The starting design is a 118-residue nanobody modelled against the heat-inducible transcription repressor HrcA C-terminal domain-containing protein from the Parcubacteria group. It sits across a mostly helical surface and reaches an adjoining loop. All structures and binding outcomes here are computed predictions, not measurements.

Target sequence: MLIIKMETRQQEILNLVIKEYSETAEPVGSQILVEKYKLDISPAPVRMEMVELSEGGYLNQPYTSAGRVPTDKAYRFFVDQLPPGQSFRQ

Starting nanobody: EVQLVESGGGLVQPGGSLTLSCAASGFSVSTSPMAWYRQAPGKKRELVAAIFSYGKLVYMDSVKGRFTISRDNAKNSVYLQMNSLRAEDTAVYYCARIDFIGAVISSWGQGTLVTVSS

Backbone model:
């Protein structure tokens, strides 16, 4: 279960995997996340978080040695965390 | 400046169909996830459908199979095709731009009213 311990760091990593994949259509590695998005952590901890996300069903490795690709569960989780709507102009 | 302008709302009978349009400016709809939300009288605004790059779609369960979200990159527009409409679909429908960073809505349209009534 990734619920409480994952909320800040793992959620951010998952969101970046979705963003990176949506821009490139290429499986996403931890190195590119750290370098492109200037994360204040090294690739090894990011890789460990991505492994945990994969074990939770949020990411998939499409073939041996590939990076990670978001699953349907990841997209559902992403949209579910969006606010239902704050005050809107009428 | 980012702007989202919805159109296509109106009065329709149950079982009818309606197509909503959202014209975007100030950014490309191909580079941001886009969504339709709705707010029924007396209820909180809720997600209806979202569209991501490369054709990945998410729908709320109650509209799945009846509504279709789509995108036309050339017209920089997003659409919601609504079929088999029911009274419970009556709401103001809003086009929304999603920001991946922070998982927030970065822009909203003003909304277009859909009324489903016999």
């Amino acid at each position: 279960m990734l619920i409480i311990k994952m909320e800040t760091r793992q959620q951010e990593i998952l969101n970046l995997v979705i963003k990176e994949y949506s821009e490139t259509a290429e499986p996403v590695g931890s190195q590119i996340l750290v370098e492109k998005y200037k994360l204040d952590i090294s690739p090894a901890p990011v890789r460990m978080e991505m492994v945990e996300l994969s074990e939770g069903g949020y990411l998939n490795q499409p073939y041996t040695s590939a990076g990670r690709v978001p699953t349907d569960k990841a997209y559902r989780f992403f949209v579910d965390q969006l606010p239902p709507g704050q005050s809107f102009r009428q | 400046e980012v702007q989202l302008v919805e159109s296509g709302g109106g009065l329709v009978q149950p079982g009818g169909s309606l197509t909503l349009s959202c014209a975007a400016s100030g950014f490309s709809v191909s580079t941001s996830p886009m969504a339709w939300y709705r707010q029924a009288p007396g209820k909180k605004r809720e997600l209806v459908a979202a569209i991501f790059s490369y054709g990945k779609l998410v729908y709320m369960d109650s509209v799945k199979g009846r509504f279709t979200i789509s995108r036309d990159n050339a017209k920089n527009s997003v659409y919601l095709q609504m079929n088999s409409l029911r009274a419970e679909d009556t709401a103001v429908y809003y086009c929304a731009r999603i920001d991946f960073i922070g998982a927030v809505i970065s822009s909203w349209g003003q909304g277009t009213l859909v009324t489903v009534s016999s």

Numbering runs sequentially along each chain and follows no antibody scheme. The binder's CDR2 loop lies against target Ser22, Ala25 and the helix bearing Asp72, Tyr75, Phe78 and Val79. Its CDR3 loop meets target Ile18, Lys19, Phe78, Gln81 and Leu82, while its framework touches target Val79, Pro84, Gly85 and Phe88. Each mutant is made from, and compared with, the best nanobody so far, called the baseline.

## Ile105→Leu

Binder Ile105, in CDR3, only grazes target Leu82. If the budget covers only mutants that improve binding, does Ile105→Leu qualify?

It doesn't; predicted binding is flat. The leucine settles against target Leu82 and forms backbone hydrogen bonds with target Pro83 and Gly85. Binder Val104 gains target Pro83, while binder Tyr37 loses target Pro84. The added contacts bring no clear benefit, and the baseline stays.

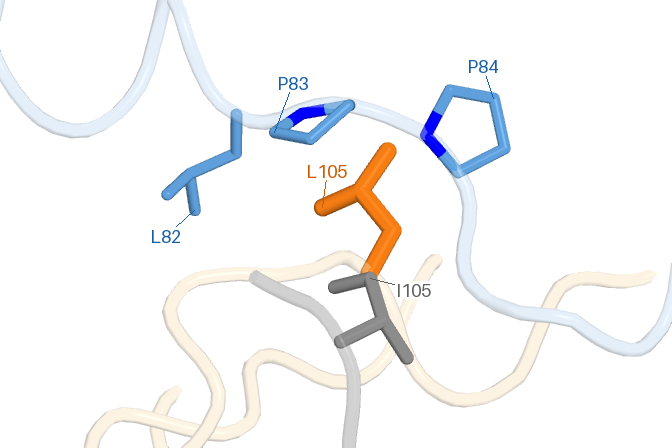
Ile105→Leu, with the old side chain in gray, the new one in orange, and target Leu82, Pro83 and Pro84 in blue. Only one of the repeated predictions is pictured each time, with dashes for its possible hydrogen bonds; the text goes by what most predictions agree on, which may be fewer bonds.

## Ile98→Val

Binder Ile98, in CDR3, rests on target Phe78 and Leu82. Is binding lost with Ile98→Val?

No, it is predicted to be preserved. Valine keeps both contacts, so a branched hydrophobic side chain one carbon smaller appears sufficient. With nothing gained, isoleucine remains.

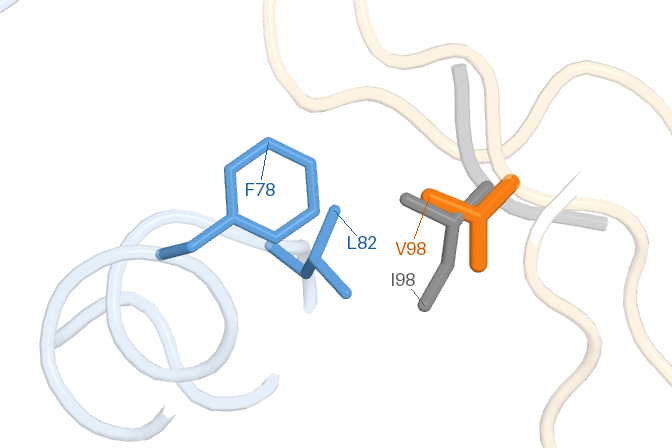
Ile98→Val beside target Phe78 and Leu82.

## Phe52→Tyr

Binder Phe52, in CDR2, nestles among target Tyr75, Phe78 and Val79. Is Phe52→Tyr favourable or unfavourable for binding?

Strongly unfavourable, by prediction. The mutant has no reliable placement on the target, so its contacts are unknown. Tyrosine adds only a hydroxyl, which may lack room or a hydrogen-bond partner in this hydrophobic patch.

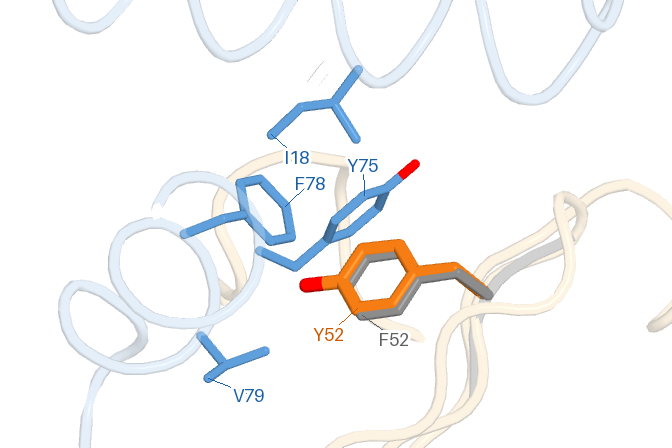
Phe52→Tyr laid onto the baseline's pose, near target Ile18, Tyr75, Phe78 and Val79.

## Phe52→Gly + Lys56→Ser

Binder Phe52 covers target Tyr75, Phe78 and Val79, while its CDR2 neighbour Lys56 touches target Tyr75 and forms a salt bridge with target Asp72. What is the call on Phe52→Gly + Lys56→Ser: keep, cut or indifferent?

Cut; predicted binding worsens greatly. No dependable bound structure emerges. Losing the ring and losing the charge pair could both hurt, and their shares cannot be separated.

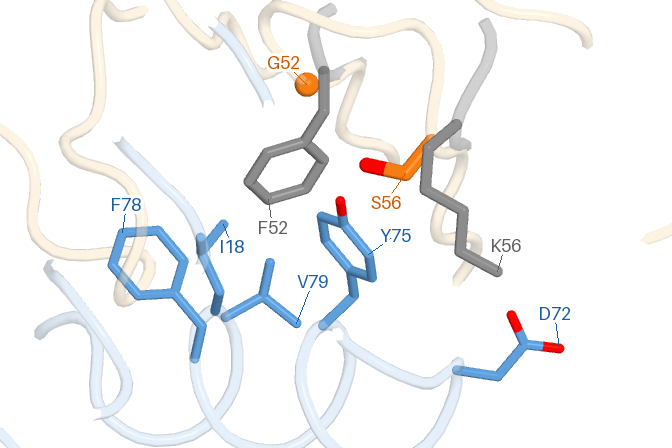
Phe52→Gly + Lys56→Ser laid onto the baseline's pose, near target Asp72, Tyr75, Phe78 and Val79.

## Tyr54→Ile

Binder Tyr54, in CDR2, lies against target Ser22 and Ala25. If a binder must be at least as good as the baseline, does Tyr54→Ile clear that bar?

Yes, it roughly matches the baseline in predicted binding, without replacing it. Isoleucine touches target Tyr21 and Ser22, and binder Tyr37 leaves target Pro84. An aromatic ring seems optional here.

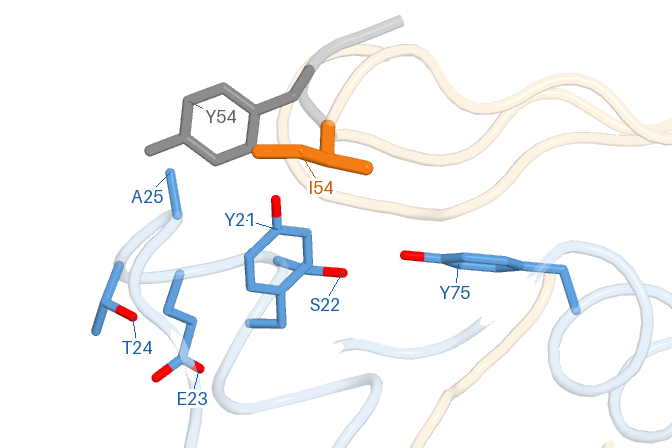
Tyr54→Ile beside target Tyr21, Ser22 and Ala25.

## Tyr54→Val

The same binder tyrosine, resting on target Ser22 and Ala25, now becomes valine. Should Tyr54→Val be considered a downgrade?

No, the prediction is essentially a lateral move. Valine retains only target Ser22, and binder Tyr37 again loses target Pro84. Reaching target Ala25 apparently adds little.

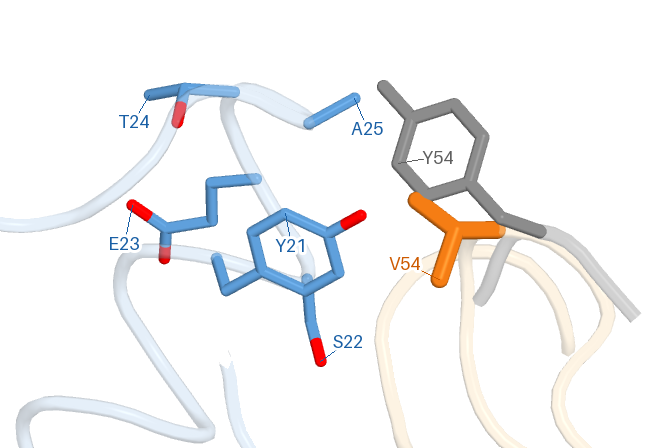
Tyr54→Val beside the target stretch from Tyr21 to Ala25.

## Ala103→Tyr

Binder Ala103, in CDR3, contacts target Gln81. With a budget for improvements only, does Ala103→Tyr earn a place?

It doesn't; computed binding is level. The larger side chain reaches target Asn15 and Phe78 instead, while binder Tyr37 loses target Pro84. The ring may simply exchange one set of contacts for another of similar worth.

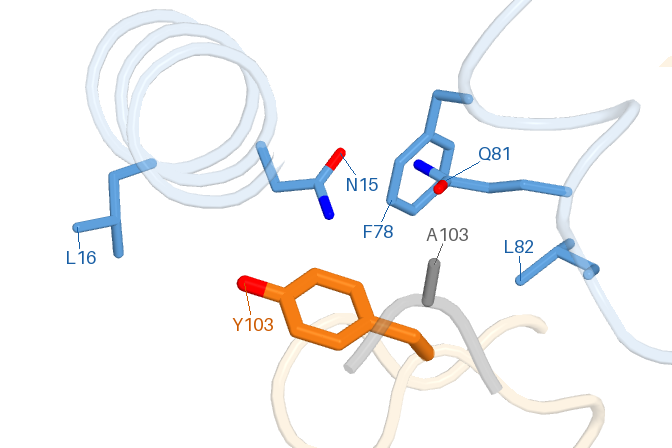
Ala103→Tyr with target Asn15, Phe78 and Gln81.

## Phe52→Met

Binder Phe52 sets its ring against target Tyr75, Phe78 and Val79. Is binding lost with Phe52→Met?

Yes, predicted binding declines, though less than with tyrosine. The mutant's position on the target is uncertain. Methionine is hydrophobic but flexible, which suggests that this patch also rewards the flat, rigid shape of phenylalanine.

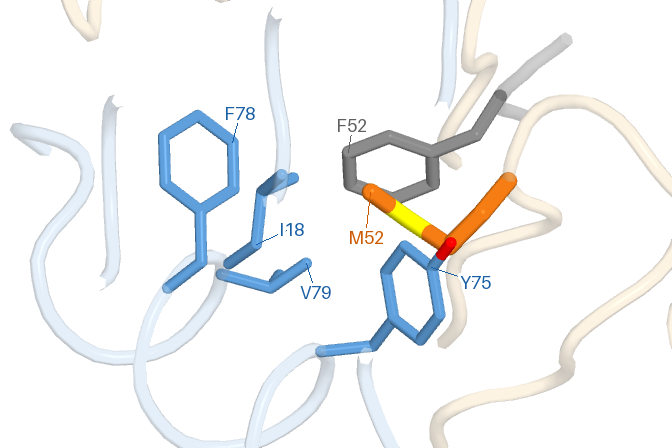
Phe52→Met with target Ile18, Tyr75, Phe78 and Val79.

## Tyr54→Phe + Ile105→Thr

Binder Tyr54 meets target Ser22 and Ala25, and binder Ile105 brushes target Leu82. Is Tyr54→Phe + Ile105→Thr favourable or unfavourable?

Neither; it looks neutral in the prediction. Phenylalanine keeps the tyrosine's contacts, and threonine meets target Phe88 as binder Arg45 loses it. Binder Val104 leans on target Leu82, and both it and binder Trp108 hydrogen-bond to the backbone of target Gln86. This target loop seems to accept several comparable arrangements.

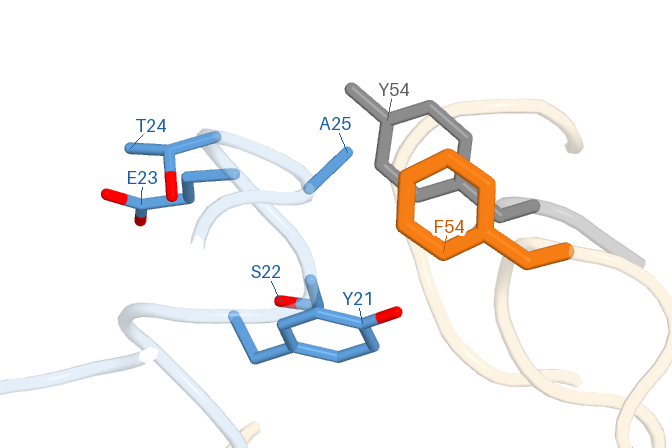
Tyr54→Phe beside target Ser22, Ala25 and their neighbours.

## Val104→Ser

Binder Val104, in CDR3, makes only glancing contact with target Leu82 and Pro83. Is the call on Val104→Ser keep, cut or indifferent?

Indifferent; predicted binding is flat. Serine skims the same residues, and binder Tyr37 loses target Pro84. So little of this side chain meets the target that its polarity probably matters little.

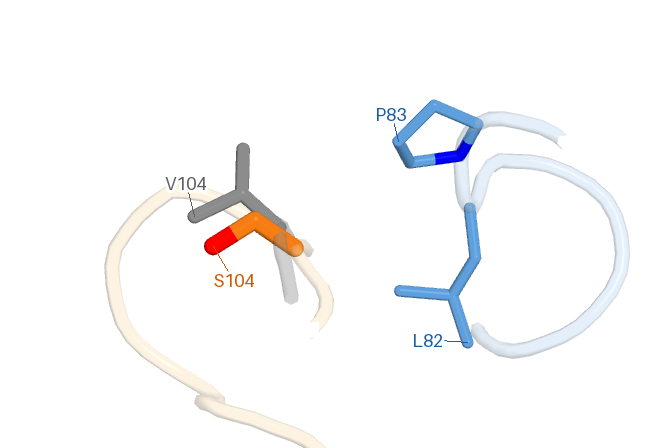
Val104→Ser near target Leu82 and Pro83.

## Phe100→Asn + Ile105→Phe

In CDR3, binder Phe100 presses against target Ile18, Lys19 and Phe78, while binder Ile105 scarcely reaches target Leu82. Is Phe100→Asn + Ile105→Phe at least as good as the baseline?

No, its predicted binding falls short, and it cannot be placed with confidence. A small polar asparagine may cover target Ile18 and Phe78 poorly, although the added bulk at binder position 105 could also be responsible.

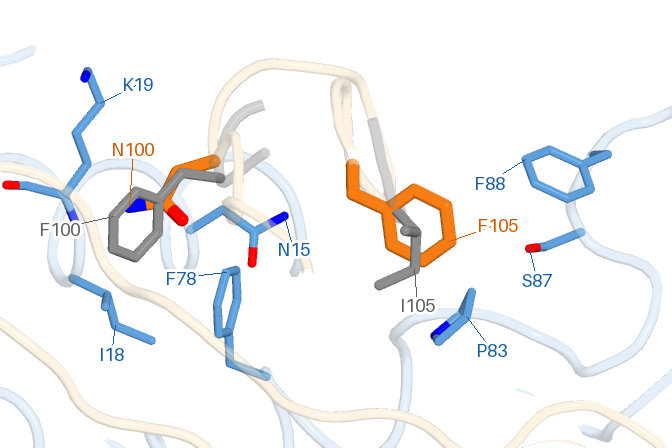
Phe100→Asn + Ile105→Phe with target Ile18, Lys19, Phe78, Pro83 and Phe88.

## Val58→Ile

Binder Val58, in CDR2, touches target Tyr75. Does Val58→Ile count as a downgrade?

No, it is predicted to be a sideways step. Isoleucine keeps that contact, so the extra carbon seems to fit without helping. Elsewhere, binder Lys64 comes near the similarly charged target Arg76, and binder Tyr37 loses target Pro84. The starting design remains the baseline.

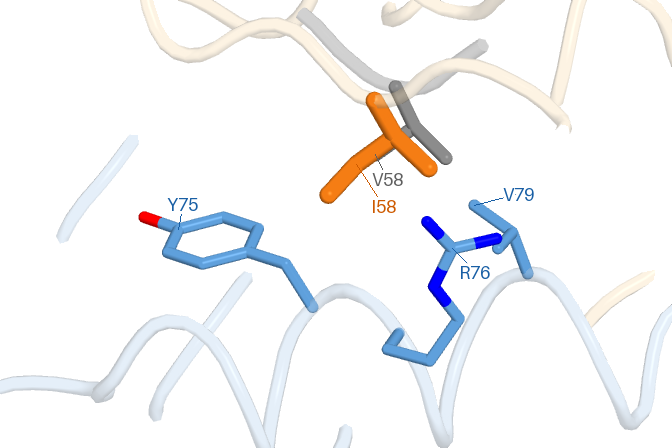
Val58→Ile with target Tyr75, Arg76 and Val79.

## Ser53→Gly

Binder Ser53, in CDR2, sits against target Ser22. If only improvements fit the budget, does Ser53→Gly qualify?

It qualifies; predicted binding goes up, and this mutant becomes the baseline. Glycine hardly touches target Ser22, but binder Tyr54 now reaches target Thr24, while binder Tyr37 loses target Pro84. Removing the side chain may give CDR2 the room or backbone freedom to seat itself better.

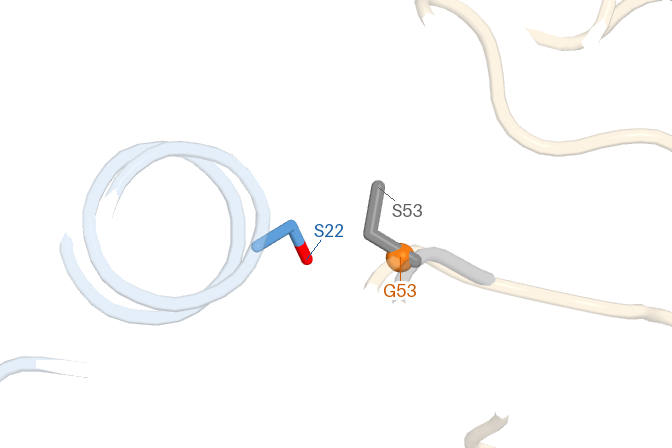
Ser53→Gly beside target Ser22.

## Tyr54→Glu + Val104→Ser

In the new baseline, binder Tyr54 contacts target Ser22, Thr24 and Ala25 and hydrogen-bonds to the backbone of target Glu23. Binder Val104 grazes target Leu82 and Pro83. Is binding lost with Tyr54→Glu + Val104→Ser?

No, modelled binding holds steady, and the baseline stays. Glutamate lies against target Tyr21, Ser22 and Tyr75, hydrogen-bonding to the last two, while serine remains peripheral. Binder Asp61 loses a salt bridge with target Arg76, and binder Trp108 loses target Pro84. The gains and losses may cancel.

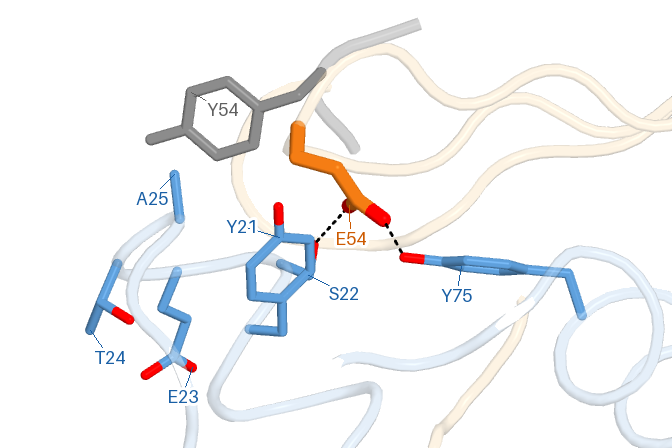
Tyr54→Glu with target Tyr21, Ser22 and Tyr75.

## Phe52→Asn + Lys56→Ala

Binder Phe52 now touches target Ile18 along with Tyr75, Phe78 and Val79. Binder Lys56 still pairs with target Asp72 and rests on target Tyr75. Is Phe52→Asn + Lys56→Ala favourable or unfavourable?

Unfavourable, with a large predicted loss and no trustworthy pose. A polar amide probably suits the hydrophobic patch poorly, and alanine cannot form a salt bridge. Either change could contribute.

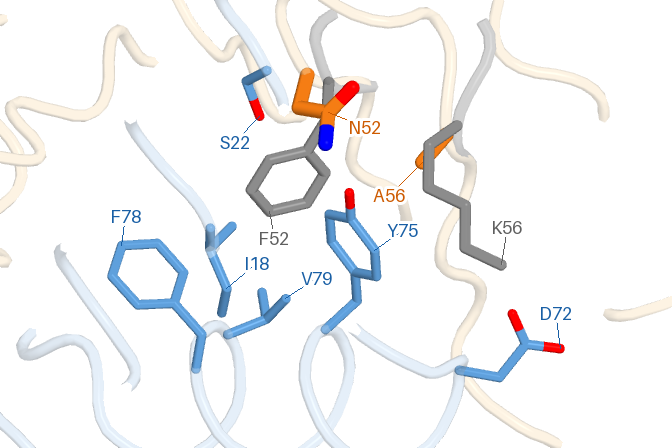
Phe52→Asn + Lys56→Ala laid onto the baseline's pose, near target Ile18, Asp72, Tyr75, Phe78 and Val79.

## Val58→Ile alongside Gly53

Binder Val58 still contacts target Tyr75 with glycine at binder position 53. What is the call on Val58→Ile in this setting: keep, cut or indifferent?

Indifferent; expected binding is about the same, so valine stays. Isoleucine again meets target Tyr75 and finds no further partner, which may explain why the two are interchangeable in both backgrounds.

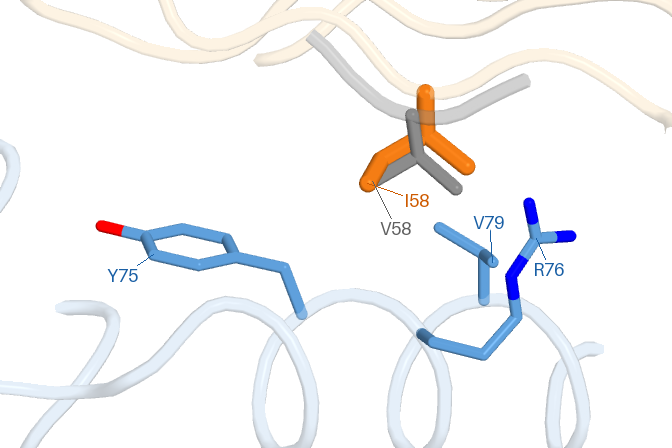
Val58→Ile beside target Tyr75, Arg76 and Val79.

## Phe100→Ile + Val104→His

Binder Phe100 lies on target Ile18, Lys19, Ser22 and Phe78, and binder Val104 skims target Leu82 and Pro83. Does Phe100→Ile + Val104→His clear the bar set by the baseline?

Yes, and it far surpasses it in predicted binding, so both mutations join Gly53 in a new baseline. Isoleucine keeps target Ile18, Lys19 and Phe78 and trades target Ser22 for Asn15. Binder Ile101 gains target Leu16 and Lys19, histidine stays at the fringe, and binder Trp108 loses target Pro84. A more compact hydrophobic residue may let CDR3 fit the helix better, but neither mutation is tested alone, so the credit belongs to the pair.

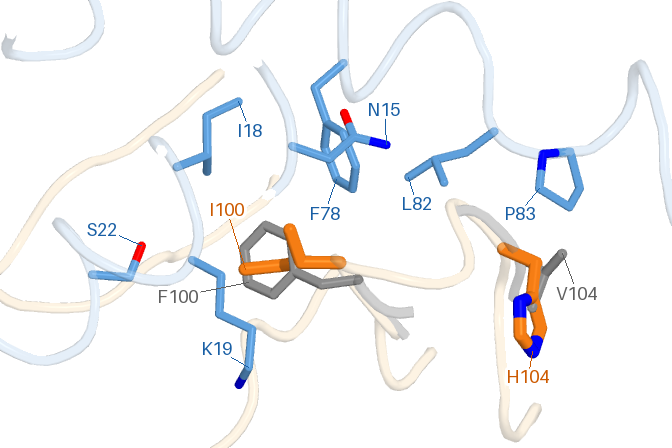
Phe100→Ile + Val104→His with target Asn15, Ile18, Lys19, Phe78, Leu82 and Pro83.

## Ile98→Leu + Ile101→Asp

In CDR3, binder Ile98 rests on target Phe78 and Leu82, and binder Ile101 on target Leu16 and Lys19. Should Ile98→Leu + Ile101→Asp be considered a downgrade?

Yes, a large predicted downgrade. Leucine retains only target Leu82. Aspartate forms a salt bridge with target Lys19 but gives up target Leu16, and binder Ile100 loses target Ile18. The new charge pair apparently cannot repay the hydrophobic contact lost across the double mutant.

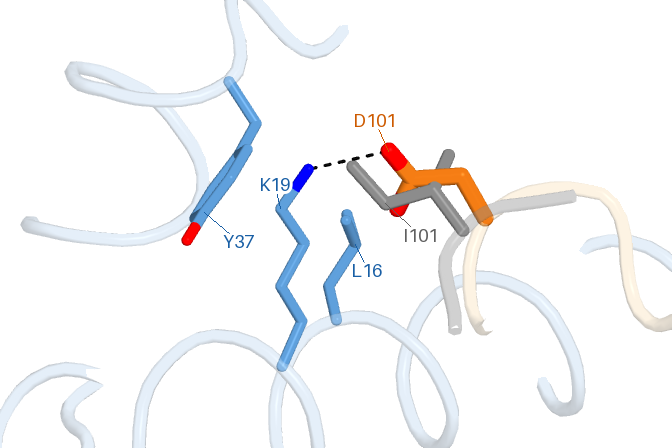
Ile101→Asp beside target Leu16 and Lys19.

## Ile100→Arg + Ile101→Thr

Binder Ile100 contacts target Asn15, Ile18, Lys19 and Phe78, and binder Ile101 meets target Leu16 and Lys19. On a budget reserved for improvements, does Ile100→Arg + Ile101→Thr qualify?

It doesn't; predicted binding drops sharply, and the bound arrangement is unresolved. Arginine would bring positive charge near target Lys19, and threonine offers less hydrophobic surface. Either or both could explain the loss.

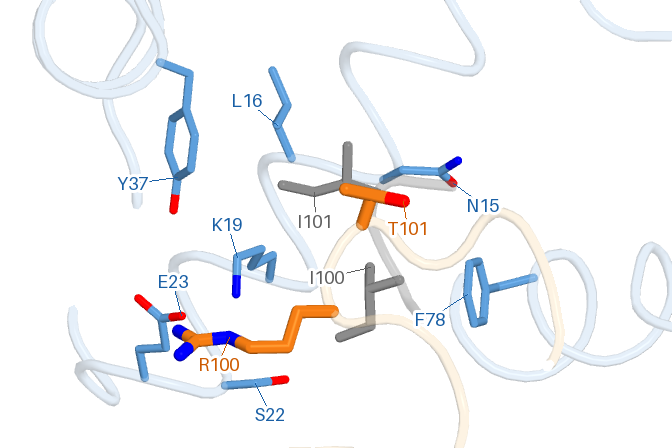
Ile100→Arg + Ile101→Thr laid onto the baseline's pose, near target Asn15, Leu16, Lys19 and Phe78.

## What this target wants from a binder

The best design overall carries Ser53→Gly + Phe100→Ile + Val104→His. Its predicted binding is far better than that of the starting design, and its interface is modelled with moderate confidence.

Final nanobody: EVQLVESGGGLVQPGGSLTLSCAASGFSVSTSPMAWYRQAPGKKRELVAAIFGYGKLVYMDSVKGRFTISRDNAKNSVYLQMNSLRAEDTAVYYCARIDIIGAHISSWGQGTLVTVSS

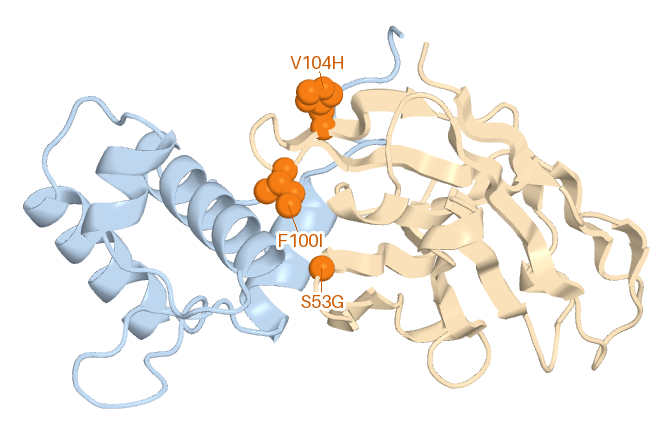
The whole final complex, with the target in pale blue, the binder in pale orange, and the side chains that differ from the start as orange spheres.

The predictions favour well-fitted hydrophobic side chains on the target's helices. At binder position 52, phenylalanine covers target Ile18, Tyr75, Phe78 and Val79, and every mutant replacing it fares worse. In CDR3, they favour isoleucine or valine at 98, against target Phe78 and Leu82. They also favour isoleucines at 100 and 101, against the target helix from Asn15 to Lys19, although that evidence comes from paired mutations.

Around this core, glycine is preferred to serine at binder position 53. Binder Lys56 supplies a salt bridge to target Asp72 and is prudent to retain, though its contribution is never isolated. Either valine or isoleucine at binder position 58 suits target Tyr75. Binder positions 54, 103, 104 and 105 accept a range of side chains, and extra contacts there need not improve predicted binding.

The predictions argue against altering binder Phe52, even by a hydroxyl, and against trading hydrophobic contact at binder positions 100 and 101 for polar or charged groups, even when a salt bridge results.